# An antibody Fv against a RelE/StbE family toxin

The binder covers a largely helical surface, rich in charged side chains, and an adjoining strand on a bacterial type II toxin-antitoxin mRNA interferase of the RelE/StbE family. All structures and binding outcomes here are computed rather than measured.

Target sequence: MYKVVYLEQVEADLKKLDKPVIRKILDRVEKYLAQDPKGIGKPLKGEFQGYWRYRWGDYRVIYKISEKEILIAVLRIAHRKSVYEQ

Starting Fv: VH: EVQLQQFGAELVKPGASVKISCKASGYILNFLRFDWVKQSHGKSLEWIGDIYSLVSLPVYNQKFKGKATLTVDKSSSTAYMELRSLTSEDTAIYYCARFTSFTLTHWGQGTSVTVSS VL: DIVMTQSPSSLSVSAGEKVTMSCKSSQSLLDKKDNEDLLAWYQQKPGQPPKLLISGASTRASGVPDRFTGSGSGTDFTLTISSVQAEDLAVYYCQNKTLDRLTFGAGTKLELK

Predicted starting complex, target first:
């Protein structure tokens, strides 16, 4: 439903992950996050206000939602310990 | 409104290689997954493999490892499949498709590869 | 590897009749975490590429007529056409998805008498 765009940092983020993890996360983003980004994600607070987080195991997907363009901009895909380092 | 453009036919000799293309247009973002499917005359569909454009991460059906090589040009949204060491068993229609929501939602018209003896 | 078995291999029916075709997998296709069967149905008319009909075993793709119904779960799946039309002449394929593989059934060919 929502279109998905990945920002430049995401390519570098994915290269740090194991190949099976990359495939699983990407397939889930394209299926579930794109279908219901507000239902399966959680809005962030504080310094990350305006951003959203989708959790899968030890991994996090950080994104923004554009309702006008019906679009999700994915900013980070990383292990929970490193996802906020940007 | 995604469209996948493939060229219609290739006639090649046994032992040669062929490289076929699949250009995505319409809804174009910096990330696409391309899947490739073989269909021999009178036979079922066979999944060859896929490639994610963002990280150039090809995955192959074991049957096609060594036969097919998948690459992608991210800047032109074009996927490529090279078939090597062609035999009559490689004569088939080869589809590219876009994978979304766990399914192949958009299909190219196919490229017919004929390997003549 | 998951084996997909479709039956029958062909059907010949009159327009307006109800048809049912089967797809069985050698392993469960149910994704327990998300409670979704990873099974799709495709229609391939003569001279055309395949077209997605059904995803998640039972969800019709956009523009697919209501006469097409997918059902089943786990290992046993059914595609039903409640009243066959002339334009439904095609081969119907089921397909599963795993993390690193897609697998198609051999197809069921639908012919009109």

Binder residues are marked HC (heavy chain) or LC (light chain), and unmarked residues belong to the target. Numbering is sequential along each chain, with no antibody scheme. Each variant is built on the running best, initially the starting Fv, and its substitutions are dropped unless described as kept.

## The central helix and its flanks

The first variant combines HC F102W with LC L99I. HC F102 lies against D27, K31 and Y32, and LC L99 against P20, R23 and K24. Predicted binding is down versus the running best. The tryptophan adds R28, but the isoleucine gives up packing with P20 and R23, perhaps because its branched shape fits less well.

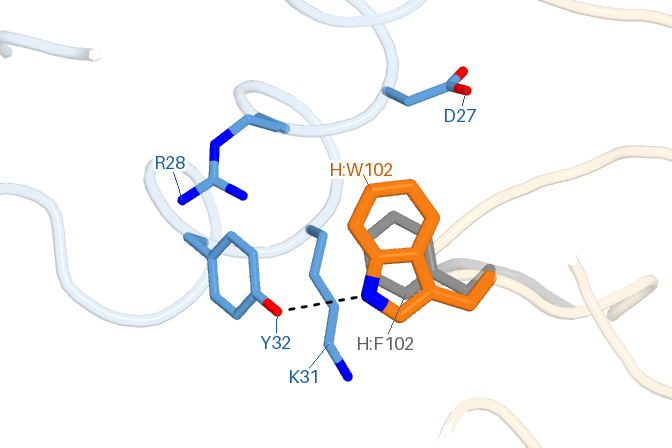
HC F102W beside D27, R28, K31 and Y32, with the old side chain gray, the new one orange and target residues blue. In every panel, a dashed line is a polar contact in that particular model; the discussion ignores those that don't recur across predictions.

HC V55K and HC V59D put charges in place of valines that touch L14 and R23, respectively. The change is predicted to hurt binding greatly. The complex cannot be modelled reliably, though a lysine beside hydrophobic L14 is a plausible liability.

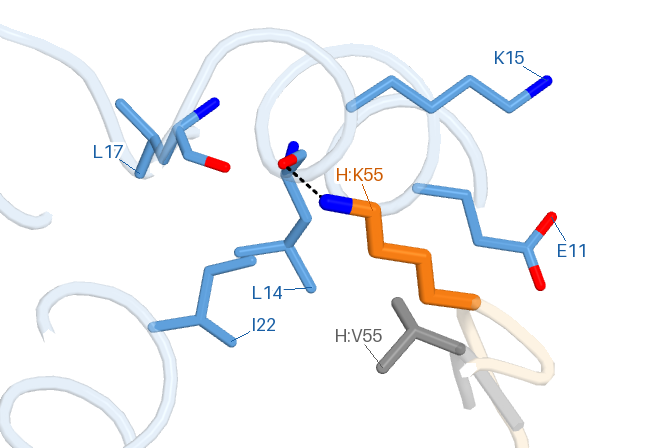
HC V55K with E11, L14, K15, L17 and I22.

HC N30P replaces an asparagine that hydrogen-bonds to the Y6 backbone, while HC F102S removes the ring over D27, K31 and Y32. This variant is probably a weaker binder than the running best. Its placement is uncertain, so contacts cannot explain the result.

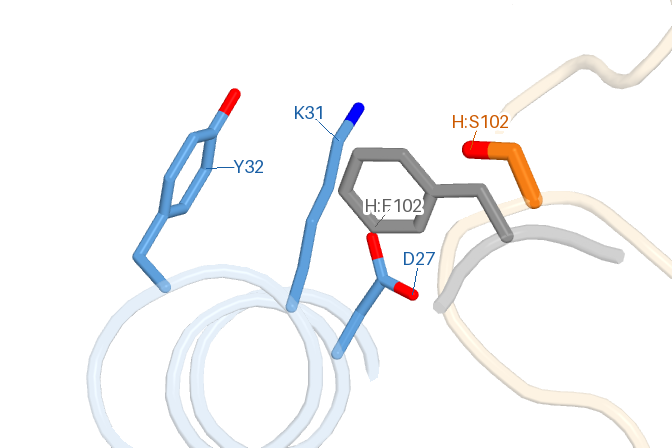
HC F102S with D27, K31 and Y32.

## The CDR-H1 and CDR-L1 edges

HC Y27P replaces a tyrosine resting on K3, and LC E36T a glutamate that pairs with K31 and hydrogen-bonds to Y32. Computed binding falls. Both new residues only graze the target, and packing around R23 thins. The lost polar bonds may contribute, since threonine is short and uncharged.

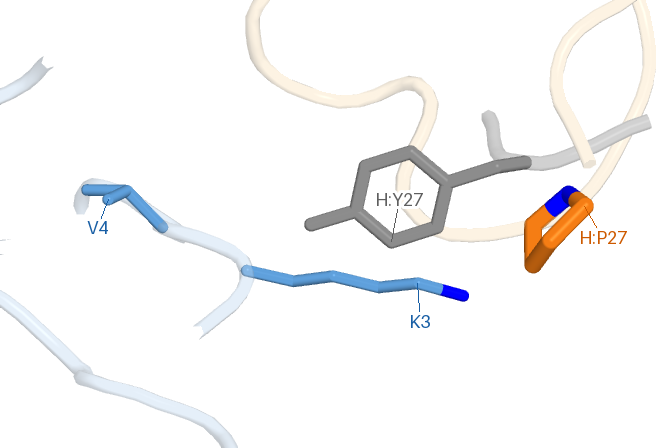
HC Y27P with K3 and V4.

LC D34G removes an aspartate that pairs with R28 and touches Y32, while LC D100E lengthens a side chain at the fringe of R23. The change is expected to hurt binding. LC E100 remains peripheral and the glycine only brushes Y32, making the lost salt bridge a plausible cause.

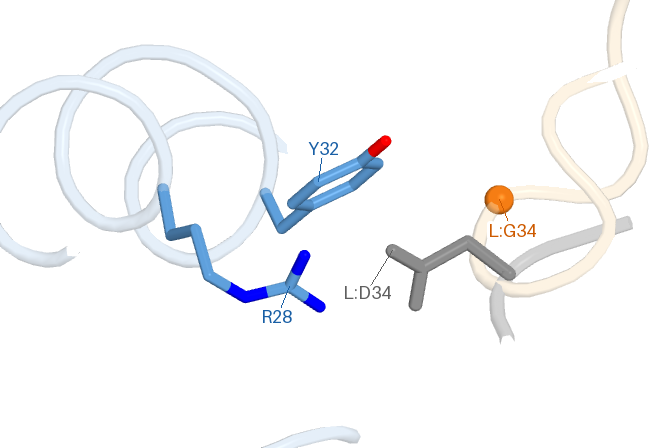
LC D34G with R28 and Y32.

HC I28P and LC K32S alter residues with no persistent target contact. The variant is predicted to be the stronger binder, and both substitutions are kept. The proline skims K3, the serine stays clear, and HC N30 loses its bond to Y6. These contacts do not explain the gain, although proline may stiffen the loop.

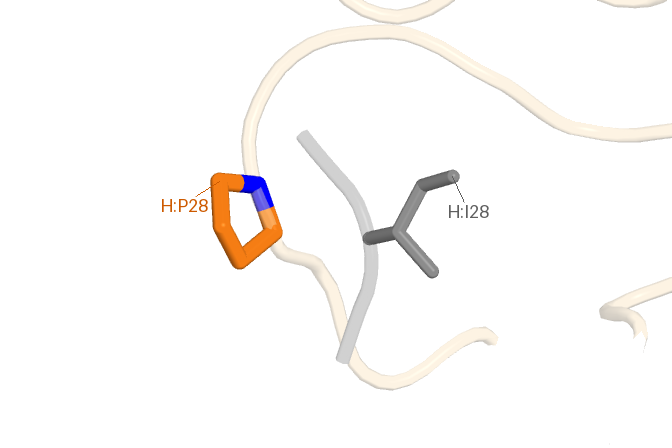
HC I28P, with no target residue near enough to draw.

HC L32V shortens a leucine now lying against Y6, L26 and E30, and HC L57G removes one against K19 and I22. Predicted binding is sharply down. The valine has no lasting contact and the glycine scarcely reaches K19, suggesting that too much nonpolar packing is lost.

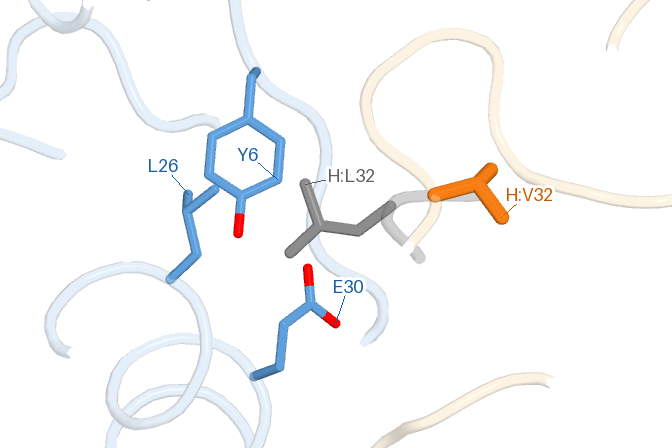
HC L32V with Y6, L26 and E30.

## CDR-H3 and the surface around D27

HC F102S, now alone, removes the ring covering D27, K31 and Y32. The change greatly hurts modelled binding. Serine retains only a glancing contact with K31, and packing on L26 and R23 loosens elsewhere. The ring probably supplies a broad surface that also steadies the rest of the interface.

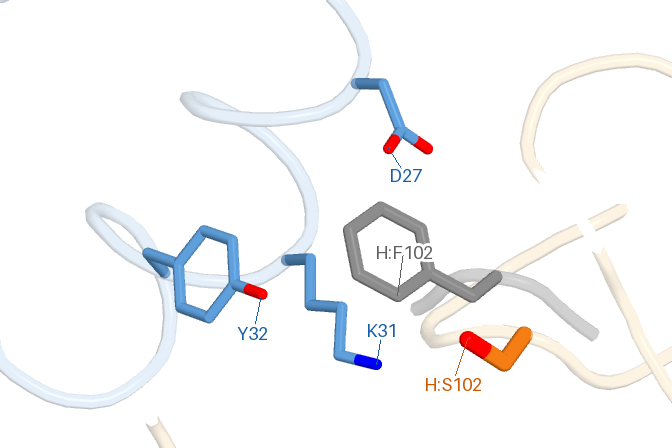
HC F102S beside D27, K31 and Y32.

HC F99N replaces a phenylalanine that only brushes D27. This variant is probably a far weaker binder. The asparagine grazes E30, while the salt bridge from LC K97 to D27 disappears, as do packing contacts with Y32 and L14. The ring may therefore support neighbouring loops.

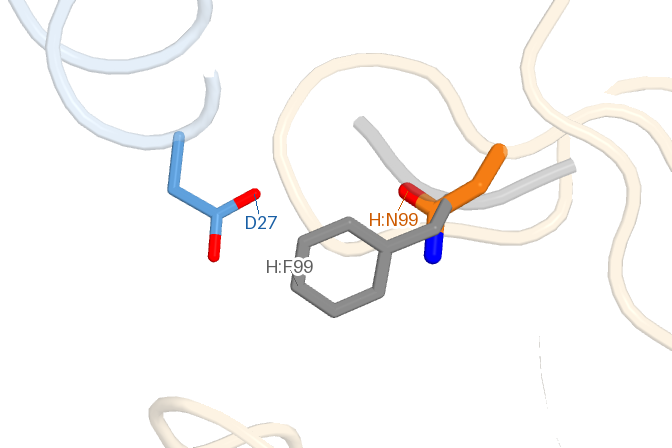
HC F99N with D27.

HC T100L replaces a threonine in marginal contact with E30. Predicted binding is up, and the substitution is kept. The leucine is equally marginal, but HC Y27 gains a hydrogen bond to the V4 backbone, and HC F31 settles on V5 and Y6 as HC L32 withdraws. The benefit appears indirect, through a shift in CDR-H1.

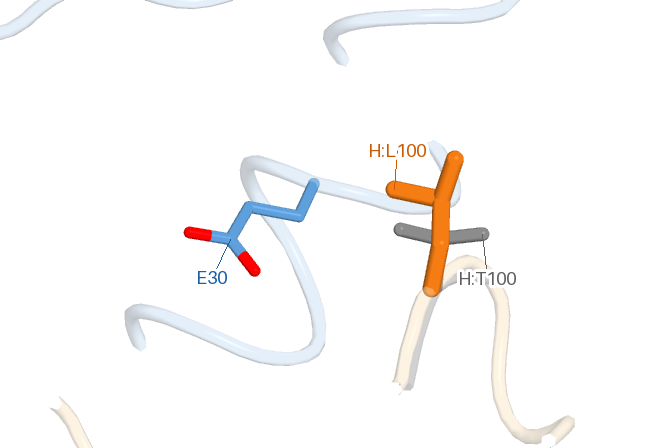
HC T100L with E30.

HC Y27F alters the tyrosine that touches K3 and bonds to V4, while HC F102W enlarges the ring over D27, K31 and Y32. The change is predicted to hurt binding severely. Tryptophan keeps those partners, but HC F27 disengages and LC L99 loses packing with P20 and R23. Either the missing hydroxyl or the added bulk could be responsible.

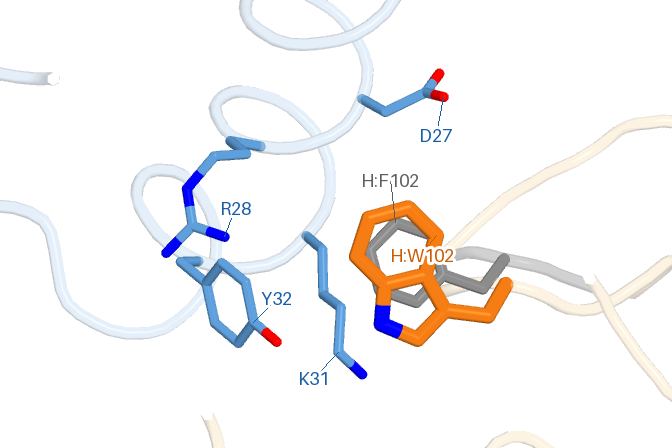
HC F102W with D27, R28, K31 and Y32.

HC V55W enlarges the valine on L14, and HC S101I replaces a serine lightly touching M1, E30 and K31. The variant is expected to be a much weaker binder. No dependable bound arrangement emerges, so crowding by the larger side chains is only a conjecture.

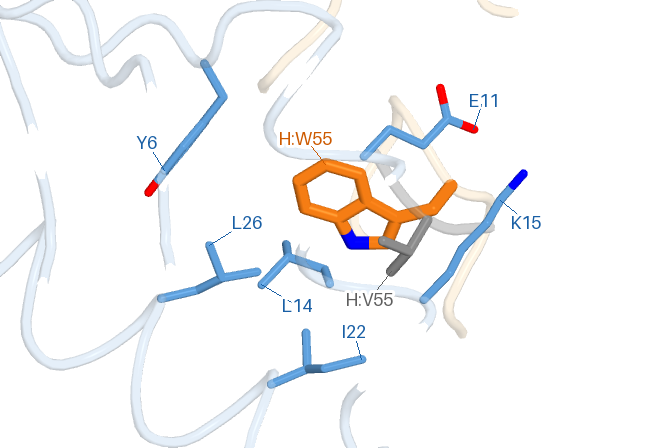
HC V55W with Y6, E11, L14, K15, I22 and L26.

HC L54R places a charge at the contact with Y6 and L14, and HC F102D at the contact with D27, K31 and Y32. Computed binding drops steeply. The arginine merely skims E11, while the aspartate pairs with K31 but sits near D27. Lost packing and like-charge repulsion probably outweigh the new salt bridge.

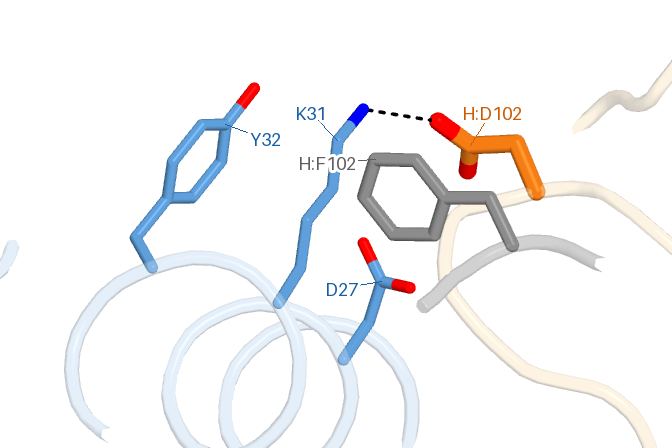
HC F102D with D27, K31 and Y32.

## The R23 region and the strands

HC R33Q neutralizes an arginine close to the similarly charged R23. The change is predicted to hurt binding greatly. The binder cannot be placed with confidence, leaving the cause open. This arginine pairs with D27 in the starting design and may help balance nearby acidic groups.

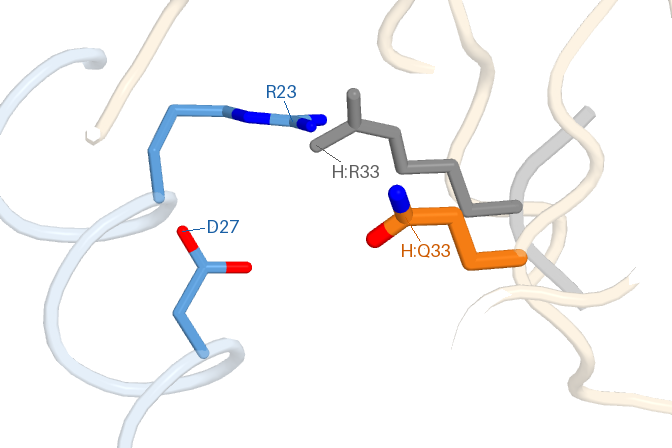
HC R33Q with R23 and D27.

HC Y27F and HC F31L alter rings that contact K3 and V4, and V5 and Y6, respectively. This variant is probably a far weaker binder. Leucine keeps both partners, but HC F27 loses the V4 hydrogen bond. That loss is common to both HC Y27F variants and may matter, although neither isolates it.

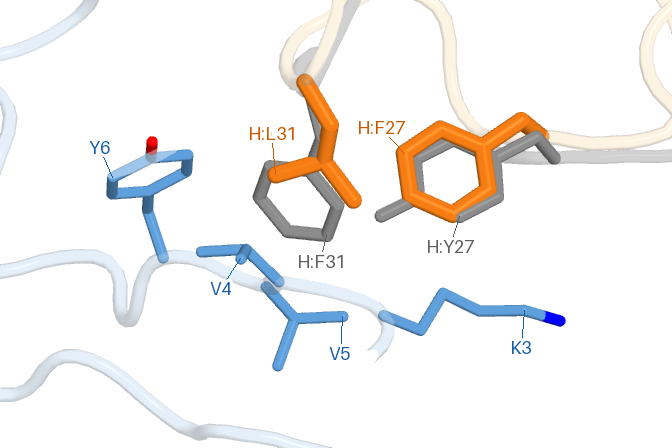
HC F31L and HC Y27F with K3, V4, V5 and Y6.

HC Y52H replaces a tyrosine that lies against R23 and L26 and hydrogen-bonds to D27, while LC K33E reverses a charge at the edge of W56. Predicted binding is up, and both substitutions are kept. Histidine retains L26 and bonds to E30. Glutamate forms salt bridges with K24 and R28 and a hydrogen bond to W56. On the strand, HC N30 regains its Y6 bond as HC Y27 releases K3 and V4. Better charge matching is a likely contributor, though the two effects cannot be separated.

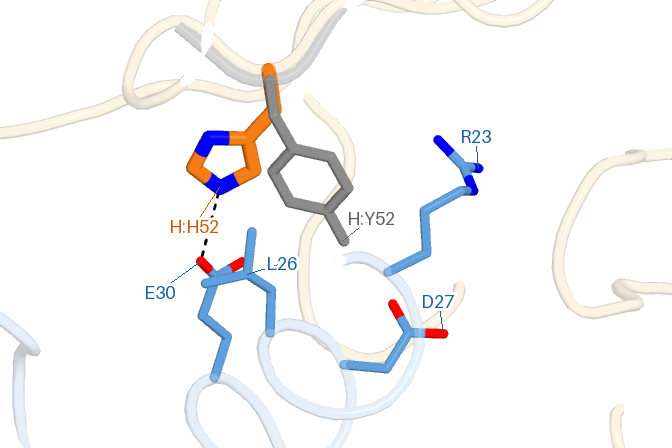
HC Y52H with R23, L26, D27 and E30.

## The whole interface

The overall best design carries HC I28P, HC Y52H, HC T100L, LC K32S and LC K33E, and is predicted to bind far better than the starting Fv.

Final Fv: VH: EVQLQQFGAELVKPGASVKISCKASGYPLNFLRFDWVKQSHGKSLEWIGDIHSLVSLPVYNQKFKGKATLTVDKSSSTAYMELRSLTSEDTAIYYCARFLSFTLTHWGQGTSVTVSS VL: DIVMTQSPSSLSVSAGEKVTMSCKSSQSLLDSEDNEDLLAWYQQKPGQPPKLLISGASTRASGVPDRFTGSGSGTDFTLTISSVQAEDLAVYYCQNKTLDRLTFGAGTKLELK

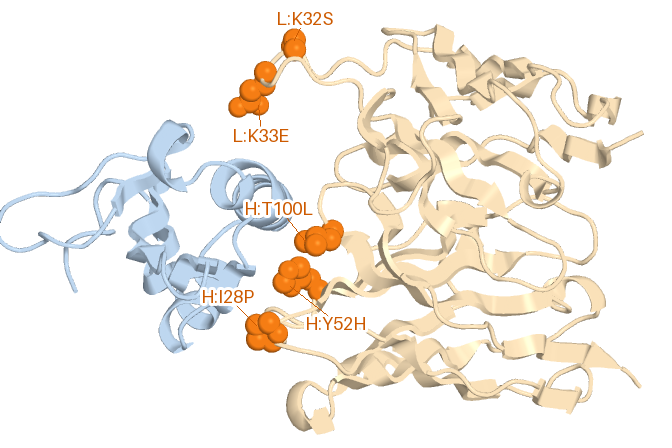
The final complex, with the target pale blue, the binder pale orange and side chains that differ from the start as orange spheres.

The predictions favor nonpolar packing bordered by complementary charges. Phenylalanine at HC 102 covers D27, K31 and Y32, with apparently indirect support from HC F99 and HC L100. HC F31, HC L54 and HC V55 cover the region around Y6 and L14, HC H52 meets L26 and E30, and LC L99 lies along P20, R23 and K24. Acidic residues at LC 33, LC 34 and LC 36 match K24, R28 and K31, while HC D50 pairs with R23 and LC K97 with D27.

Single substitutions argue against small polar replacements for HC F99 or HC F102, and for keeping HC R33 despite its like-charged neighbour. With less certainty, paired substitutions argue against charge at HC 54, charge or bulk at HC 55, tryptophan at HC 102, replacing HC Y27, and trimming the contacting leucines or the acidic side chains of CDR-L1.